Scientist: The target is the phosphocarrier protein HPr from Psittacicella: MTVSKDLIITAPHGIHMRPATAFAKAAKEFESKVTITAAGETVSAKSPVKIISLNLAKDTAITLTCDGADEEKALETLSALINTLE

The starting nanobody, numbered sequentially like the target, is: QVQLQESGGGLVQAGGSLRLSCAVSGSISGFLEFDWYRQAPGKQRELVASLEIFMGSEYADSVKGRFTITRDNAKNTVYLQMNSLKPEDTAVYYCHAFRPSPGPRGRVDKYWGQGTQVTVSS

A model of the two together, with the target as the first chain:
């Protein structure tokens, strides 16, 4: 089973290397696969380099997707986290 | 312009080994990540191995313990060592790479190679 949530990036400077690294480290703590989709491109959220390749500026729409045994906890935790990073 | 050129593909018997190379036309030292993808006929392209400077190496479950990704900065080349090859490893293998973009911090440029065919016979 797979769970997803649509979000808008609200970080004033978007998701650059520092917040991308923090997010990827948090995502790696979950067993589930974690992906971010933006503008039709989907990447693993466990790679900071792949996250920044999406160019997630402020106001970018994304879909956060989790698939695995802990998918619901991963989605809850990571969706709450992504807009708190800078 | 950065170009990626794969080589080292070919025909090999099941159980055999093959080493793929991805030569970078410029310096490799500025790159953040290298991936190997593969695509078999009629299937979607899949990530096989990734080498990222912050998180290290990662492998698809289907190749763990058999494949190893490495880089040689002196030769500006990334390798995929493939051991214990199986017929299901038959595919075109692509090198993919990420480098920081000029300009605003936190952006990357992406590059693909043309691919090299690997065929594993039973």
């Amino acid at each position: 089973m797979t769970v997803s949530k649509d979000l808008i990036i609200t970080a004033p400077h978007g998701i650059h290397m520092r917040p991308a690294t923090a997010f990827a480290k948090a995502a790696k703590e979950f067993e589930s696969k974690v992906t971010i989709t933006a503008a039709g491109e989907t990447v693993s959220a466990k790679s900071p380099v792949k996250i920044i390749s999406l160019n997630l500026a402020k106001d970018t729409a994304i879909t956060l997707t989790c698939d695995g045994a802990d998918e619901e906890k991963a989605l809850e935790t990571l969706s709450a986290l992504i807009n708190t990073l800078e | 312009q950065v170009q990626l050129q794969e080589s080292g593909g070919g025909l090999v018997q099941a159980g055999g080994s093959l080493r793929l190379s991805c030569a970078v036309s410029g310096s490799i030292s500025g790159f953040l990540e290298f991936d190997w993808y593969r695509q078999a006929p009629g299937k979607q392209r899949e990530l096989v191995a990734s080498l990222e400077i912050f998180m290290g190496s990662e492998y698809a479950d289907s190749v763990k313990g058999r494949f190893t990704i490495t880089r040689d900065n002196a030769k500006n080349t990334v390798y995929l060592q493939m051991n214990s090859l199986k017929p299901e490893d038959t595919a075109v293998y692509y090198c993919h790479a990420f480098r920081p973009s000029p300009g605003p911090r936190g952006r990357v440029d992406k590059y693909w190679g043309q691919g090299t065919q690997v065929t594993v016979s039973s």

Colleague: All structures here are modeled, so every effect on binding is a prediction, not a measurement.

Scientist: The first round makes the binder replacement E52W, in CDR2. What happens?

Colleague: E52 rests against the target's P48 and V49, and the predicted effect of replacing it is negative. The variant has no reliable pose, perhaps because tryptophan is too bulky there. The starting design stays.

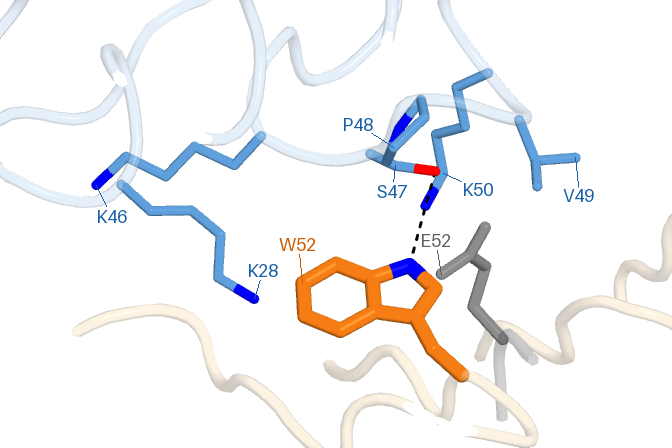
E52W is shown with the old side chain in gray, the new one in orange, and target residues including P48 and V49 in blue. Each close-up shows one of several predicted models, with close polar atoms joined by dashes; only those that persist from model to model count as bonds in the text.

Scientist: What about F54S, in the same loop?

Colleague: F54 lies against target M17 and V49. The calculation favors the replacement, so it enters the best design so far. Serine only grazes target P48, and the contacts don't explain the gain. Possibly the large ring fits awkwardly.

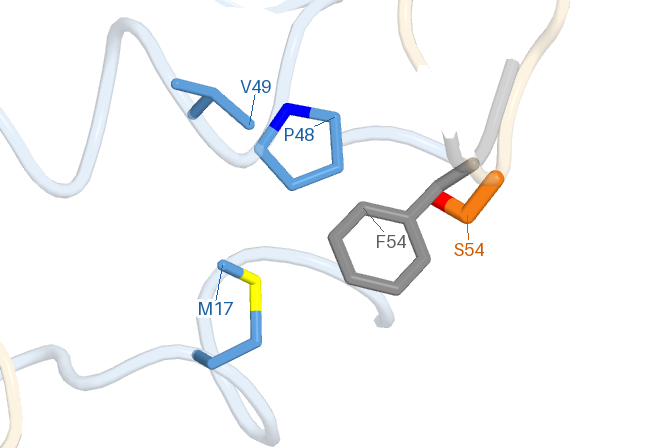
F54S is shown with target M17, P48 and V49.

Scientist: On that background, how do E58D and F98G fare together?

Colleague: E58 forms a salt bridge with target K28, while F98, in CDR3, covers target V49 and S53. The pair is predicted to be very harmful and is dropped. No dependable pose emerges. Aspartate shortens the acid's reach and glycine removes a hydrophobic ring, so either could be responsible.

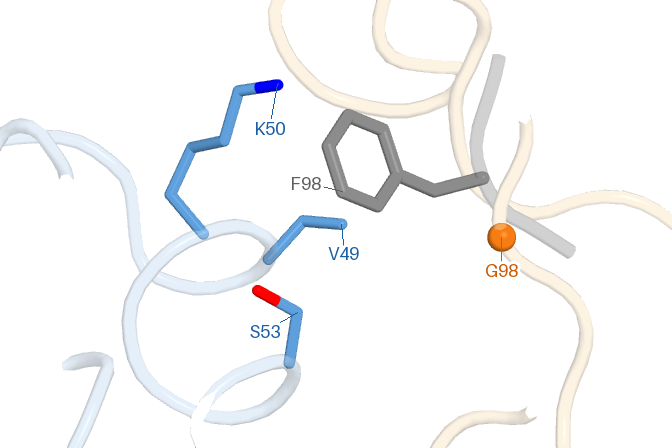
F98G appears beside target V49, K50 and S53.

Scientist: And S50V with R105K?

Colleague: The binder's S50, in CDR2, just brushes target K50, and R105, in CDR3, has no lasting contact. The pair is disfavored against the best design so far. Valine still only brushes K50 and the new lysine finds no steady partner, leaving the decline unexplained.

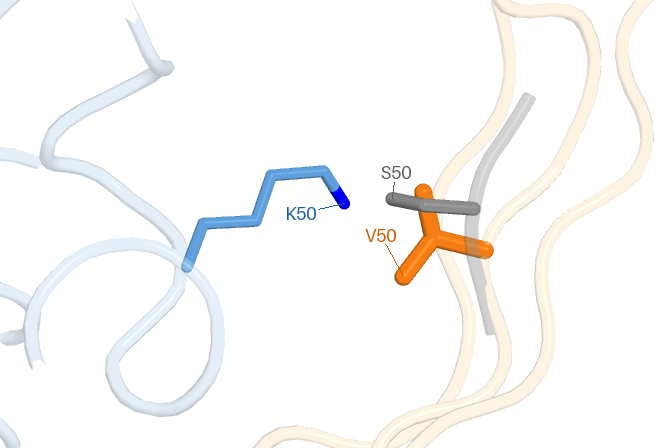
S50V is drawn next to target K50.

Scientist: What comes of V108L and K110P, both in CDR3?

Colleague: V108 sits against target I52 and S53, and K110 makes a salt bridge with target E41. The predicted effect is strongly negative, so neither is kept. The binder cannot be placed with confidence. Proline may distort the loop's backbone, or leucine may crowd the target helix.

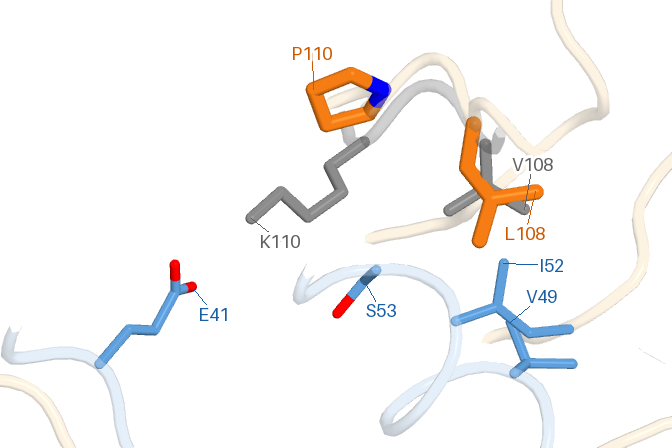
V108L and K110P are shown with target E41, V49, I52 and S53.

Scientist: Suppose F98Y is combined with K110N.

Colleague: F98 contacts target V49 and S53, and K110 pairs with target E41. This round is predicted to be helpful, and both replacements join F54S. Tyrosine keeps the ring's contacts and also meets target K50, while N110 has no steady partner. A ring with a polar tip may suit this partly greasy, partly charged patch, though neither replacement is tested alone. The E41 bridge appears dispensable.

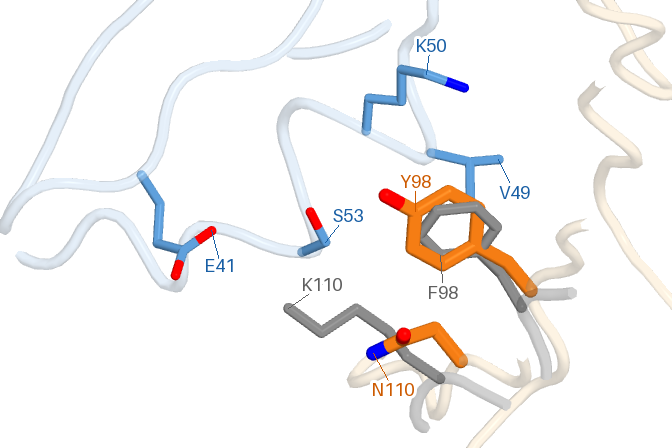
F98Y and K110N appear with target E41, V49, K50 and S53.

Scientist: What does N110H do from there?

Colleague: N110 makes no persistent contact with the target, yet the calculation strongly disfavors replacing it, so it stays. Histidine makes none either. The contacts offer no explanation, and an effect on loop shape is only a guess.

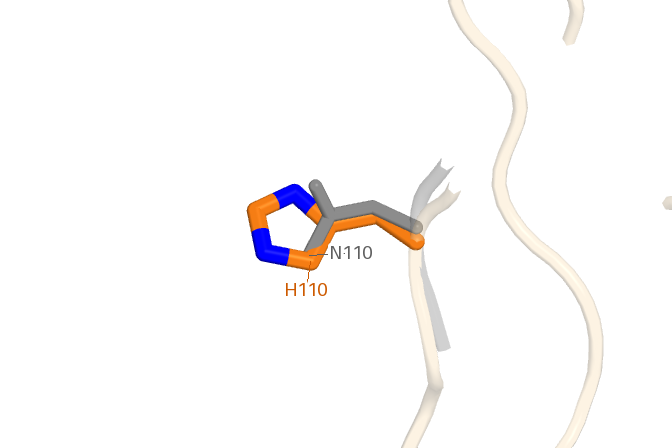
N110H is shown with no target residue near enough to draw.

Scientist: Back in CDR2, how about M55F?

Colleague: M55 lies across target A24, K25, K28 and P48. The replacement is predicted to be harmless but brings no clear gain, so methionine remains. Phenylalanine keeps those contacts and adds target T21, suggesting that either hydrophobic side chain can cover this helical surface.

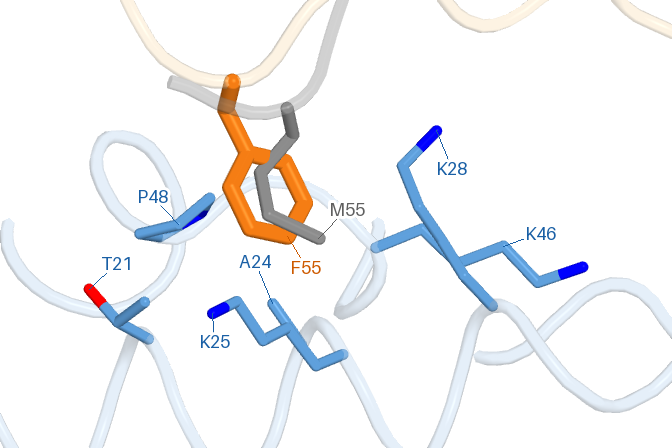
M55F is drawn among target residues including T21, A24, K25, K28 and P48.

Scientist: What happens with Y98N and G106S?

Colleague: Y98 leans on target V49, K50 and S53, and G106, also in CDR3, skims target I52. The predicted effect is sharply negative, and the pair is discarded. There is no trustworthy pose. Loss of the aromatic ring is a plausible cause, echoing the round with F98G, although each involves another replacement.

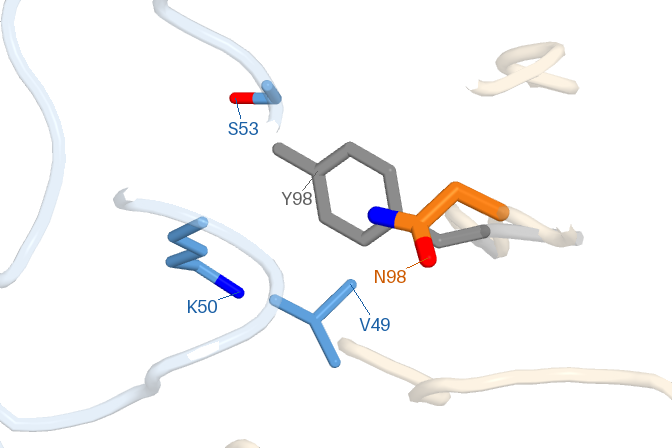
Y98N, with the variant laid onto the earlier design's pose, is shown with target V49, K50 and S53.

Scientist: And S50D together with Y98W?

Colleague: S50 has only a glancing contact with target K50, which Y98 touches along with V49 and S53. The calculation heavily disfavors this pair, and it is not kept. Aspartate gains a salt bridge to K50 and tryptophan retains the ring's contacts, but binder L47 loses its contact with K50, and binder E52 its contact with V49. The new side chains may unsettle neighboring packing by more than the bridge repays.

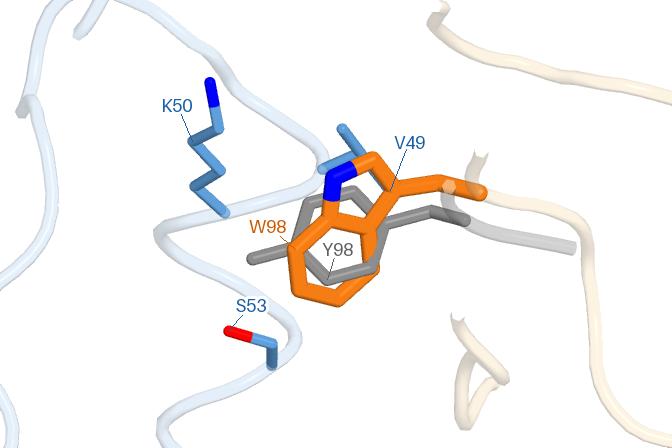
Y98W appears against target V49, K50 and S53.

Scientist: How do E33Y and S57T turn out?

Colleague: E33, in CDR1, hydrogen-bonds to target S47, rests on V49 and forms a salt bridge with K50. S57, in CDR2, lightly touches target K28. Replacing both is predicted to be very harmful, so both stay. The pose becomes uncertain, plausibly because tyrosine cannot supply the charge that pairs with K50.

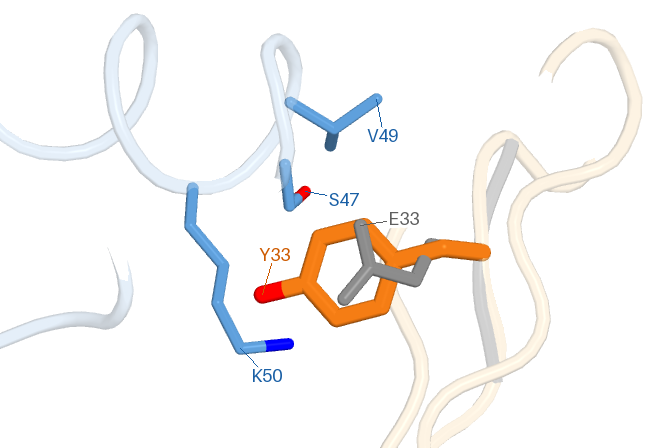
E33Y, with the variant overlaid on the earlier design's pose, is drawn with target S47, V49 and K50.

Scientist: What about E52N with M55I?

Colleague: E52 contacts target P48 and V49, and M55 spans target A24, K25, K28 and P48. A large negative effect is predicted, and neither carries forward. Asparagine only grazes target S47, P48 and V49, while isoleucine loses A24 but gains a backbone hydrogen bond to K28. Both side chains are shorter, so they may fill the interface less well.

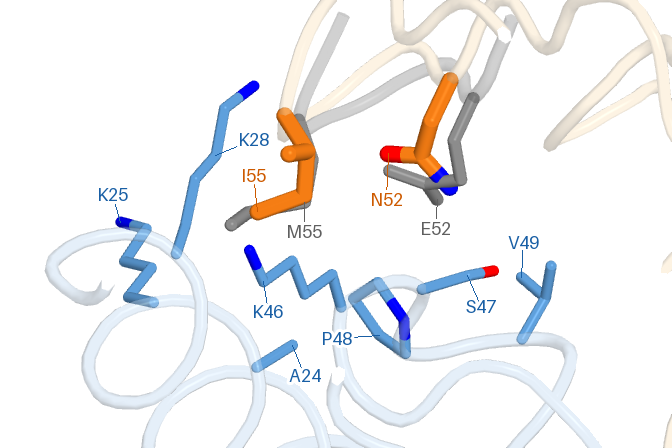
M55I and E52N are shown with target residues including A24, K28, P48 and V49.

Scientist: The next round pairs E33Q with G106S. What is the result?

Colleague: E33 engages target S47, V49 and K50, while G106 scarcely reaches target I52. The pair is strongly disfavored and set aside, with no convincing pose. Glutamine has nearly glutamate's shape without its charge, which points to the lost salt bridge, though G106S could contribute.

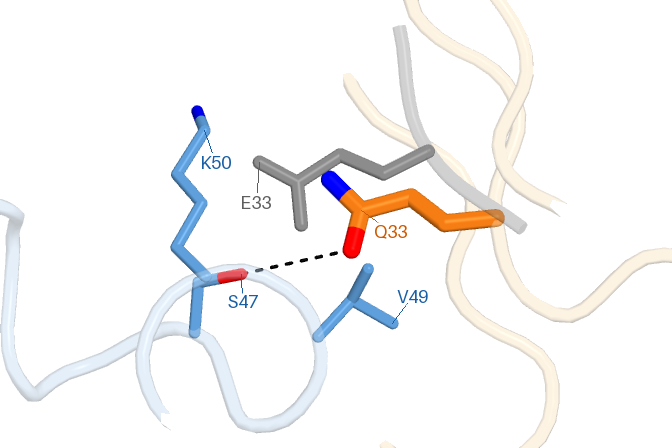
E33Q is drawn beside target S47, V49 and K50.

Scientist: And E33F by itself?

Colleague: This replaces the same glutamate, with its bonds to target S47 and K50. It is predicted to be highly harmful, and E33 is retained. Again the binder finds no reliable placement. Here the loss belongs to one position, and it fits the idea that this site needs an acid, which none of the tried replacements provides.

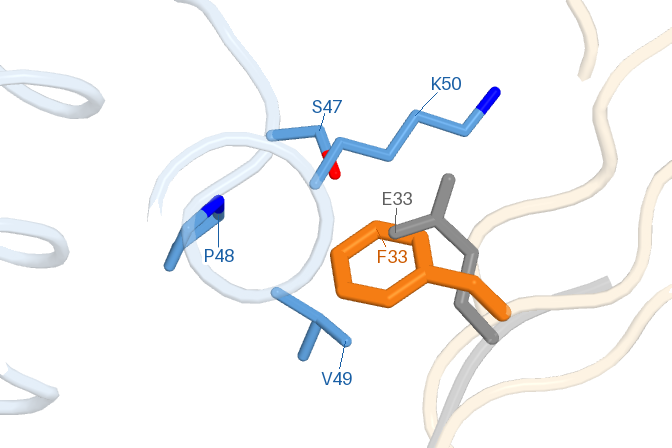
E33F appears with target S47, P48, V49 and K50.

Scientist: Elsewhere in CDR1, what does G30S do?

Colleague: G30 has no stable contact with the target. The predicted effect is about neutral, leaving the best design so far unchanged. Serine also lacks a steady partner, so the position probably lies outside the working interface.

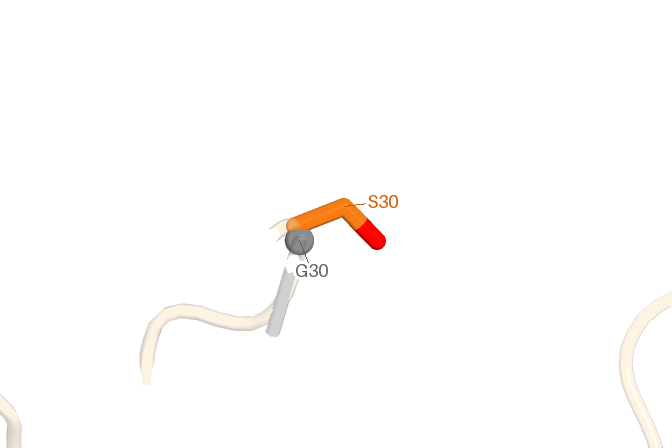
G30S is shown without target residues, as none is close enough.

Scientist: How does L32R fare with G106K?

Colleague: L32, in CDR1, presses on target V49, and G106 just reaches target I52. The calculation disfavors the pair by a wide margin, so it is dropped. No pose is dependable. Both replacements bring positive charge toward hydrophobic residues on a lysine-rich face, which is probably a poor match.

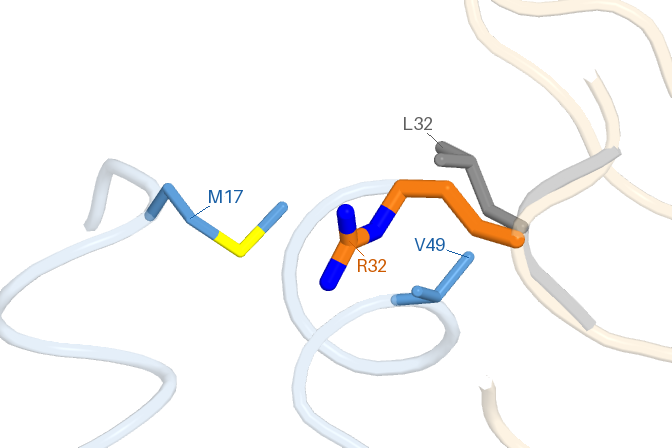
L32R, with the variant placed on the earlier design's pose, is shown with target M17 and V49.

Scientist: What about L32M and E52H?

Colleague: Both original residues touch target V49, and E52 also meets P48. The predicted effect is strongly negative, and neither replacement is adopted. The new side chains keep those contacts, and binder Y59 even gains a backbone hydrogen bond to target K33, so the contacts don't account for the loss. Removing an acid near the target's lysines may matter.

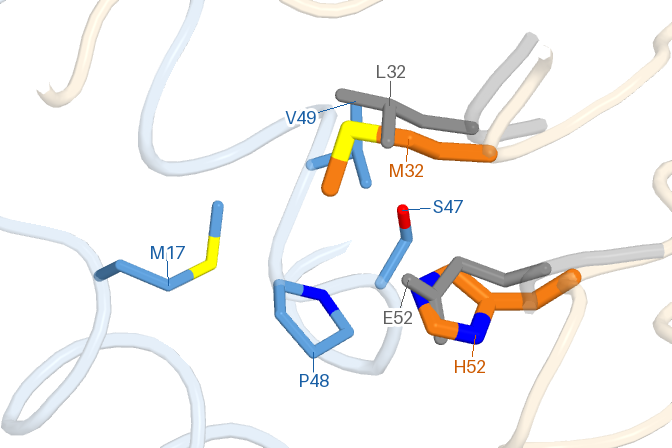
E52H and L32M appear with target M17, S47, P48 and V49.

Scientist: And S50F with G106S?

Colleague: S50 and G106 make only faint contact, with target K50 and I52 respectively. The predicted effect is positive, and both replacements are kept. F50 lies against target K46, S47 and K50, while S106 still only skims I52. Binder Y37, in the framework, gains a hydrogen bond to K50, and binder E58 now packs against target K28. The ring probably fills space along the lysines' hydrocarbon stems, though its share of the gain is not isolated.

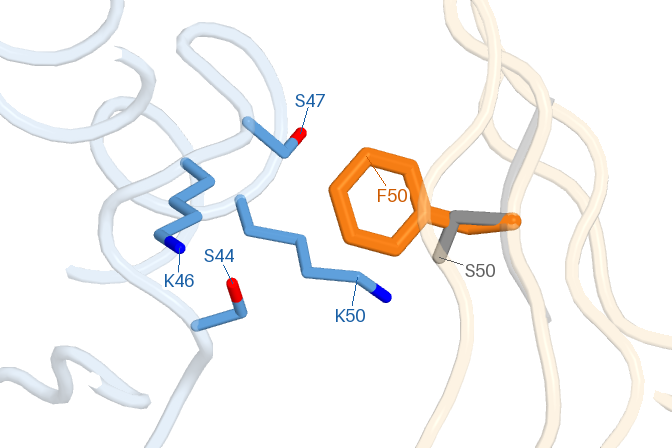
S50F is drawn with target S44, K46, S47 and K50.

Scientist: Which design is best overall?

Colleague: The one carrying S50F, F54S, F98Y, G106S and K110N, which the calculation strongly favors over the start and models with a confident interface. Its sequence is: QVQLQESGGGLVQAGGSLRLSCAVSGSISGFLEFDWYRQAPGKQRELVAFLEISMGSEYADSVKGRFTITRDNAKNTVYLQMNSLKPEDTAVYYCHAYRPSPGPRSRVDNYWGQGTQVTVSS

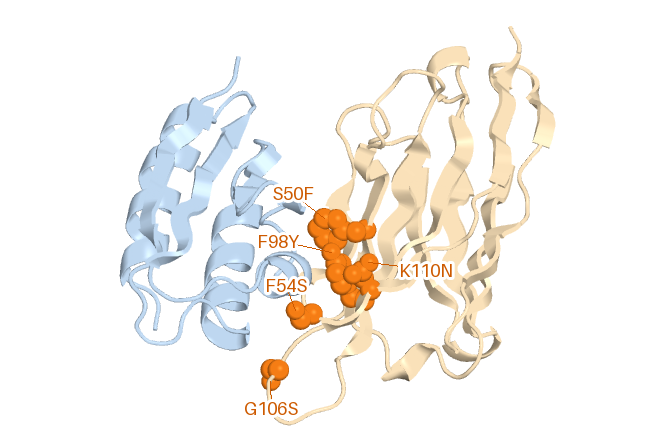
The whole final complex is shown with the target in pale blue, the binder in pale orange, and side chains that differ from the start as orange spheres.

Scientist: So what does this target want from a binder?

Colleague: The predictions favor surrounding the target's V49 and K50 with a mix of acids and hydrophobic surface. Binder E33 and D35 form salt bridges with K50, and Y37 adds a hydrogen bond. The evidence is strongest for E33, since the other two are never varied. Binder L32, E52 and Y98 cover V49, and F50 lies along target K46 and K50. Phenylalanine at binder position 50 and tyrosine at 98 are favored, each as part of a pair.

Toward the target's K28, the modeled interface uses a long or aromatic hydrophobic side chain at binder position 55 and glutamate at 58. Serine is preferred to phenylalanine at 54, and asparagine to histidine at 110.

The predictions argue against removing the binder's acids at 33 and 52. With less certainty, because the replacements come in pairs, they also disfavor losing the ring at 98, adding positive charge at 32 and 106, and placing proline at 110. An extra contact or salt bridge does not by itself make a design more favored.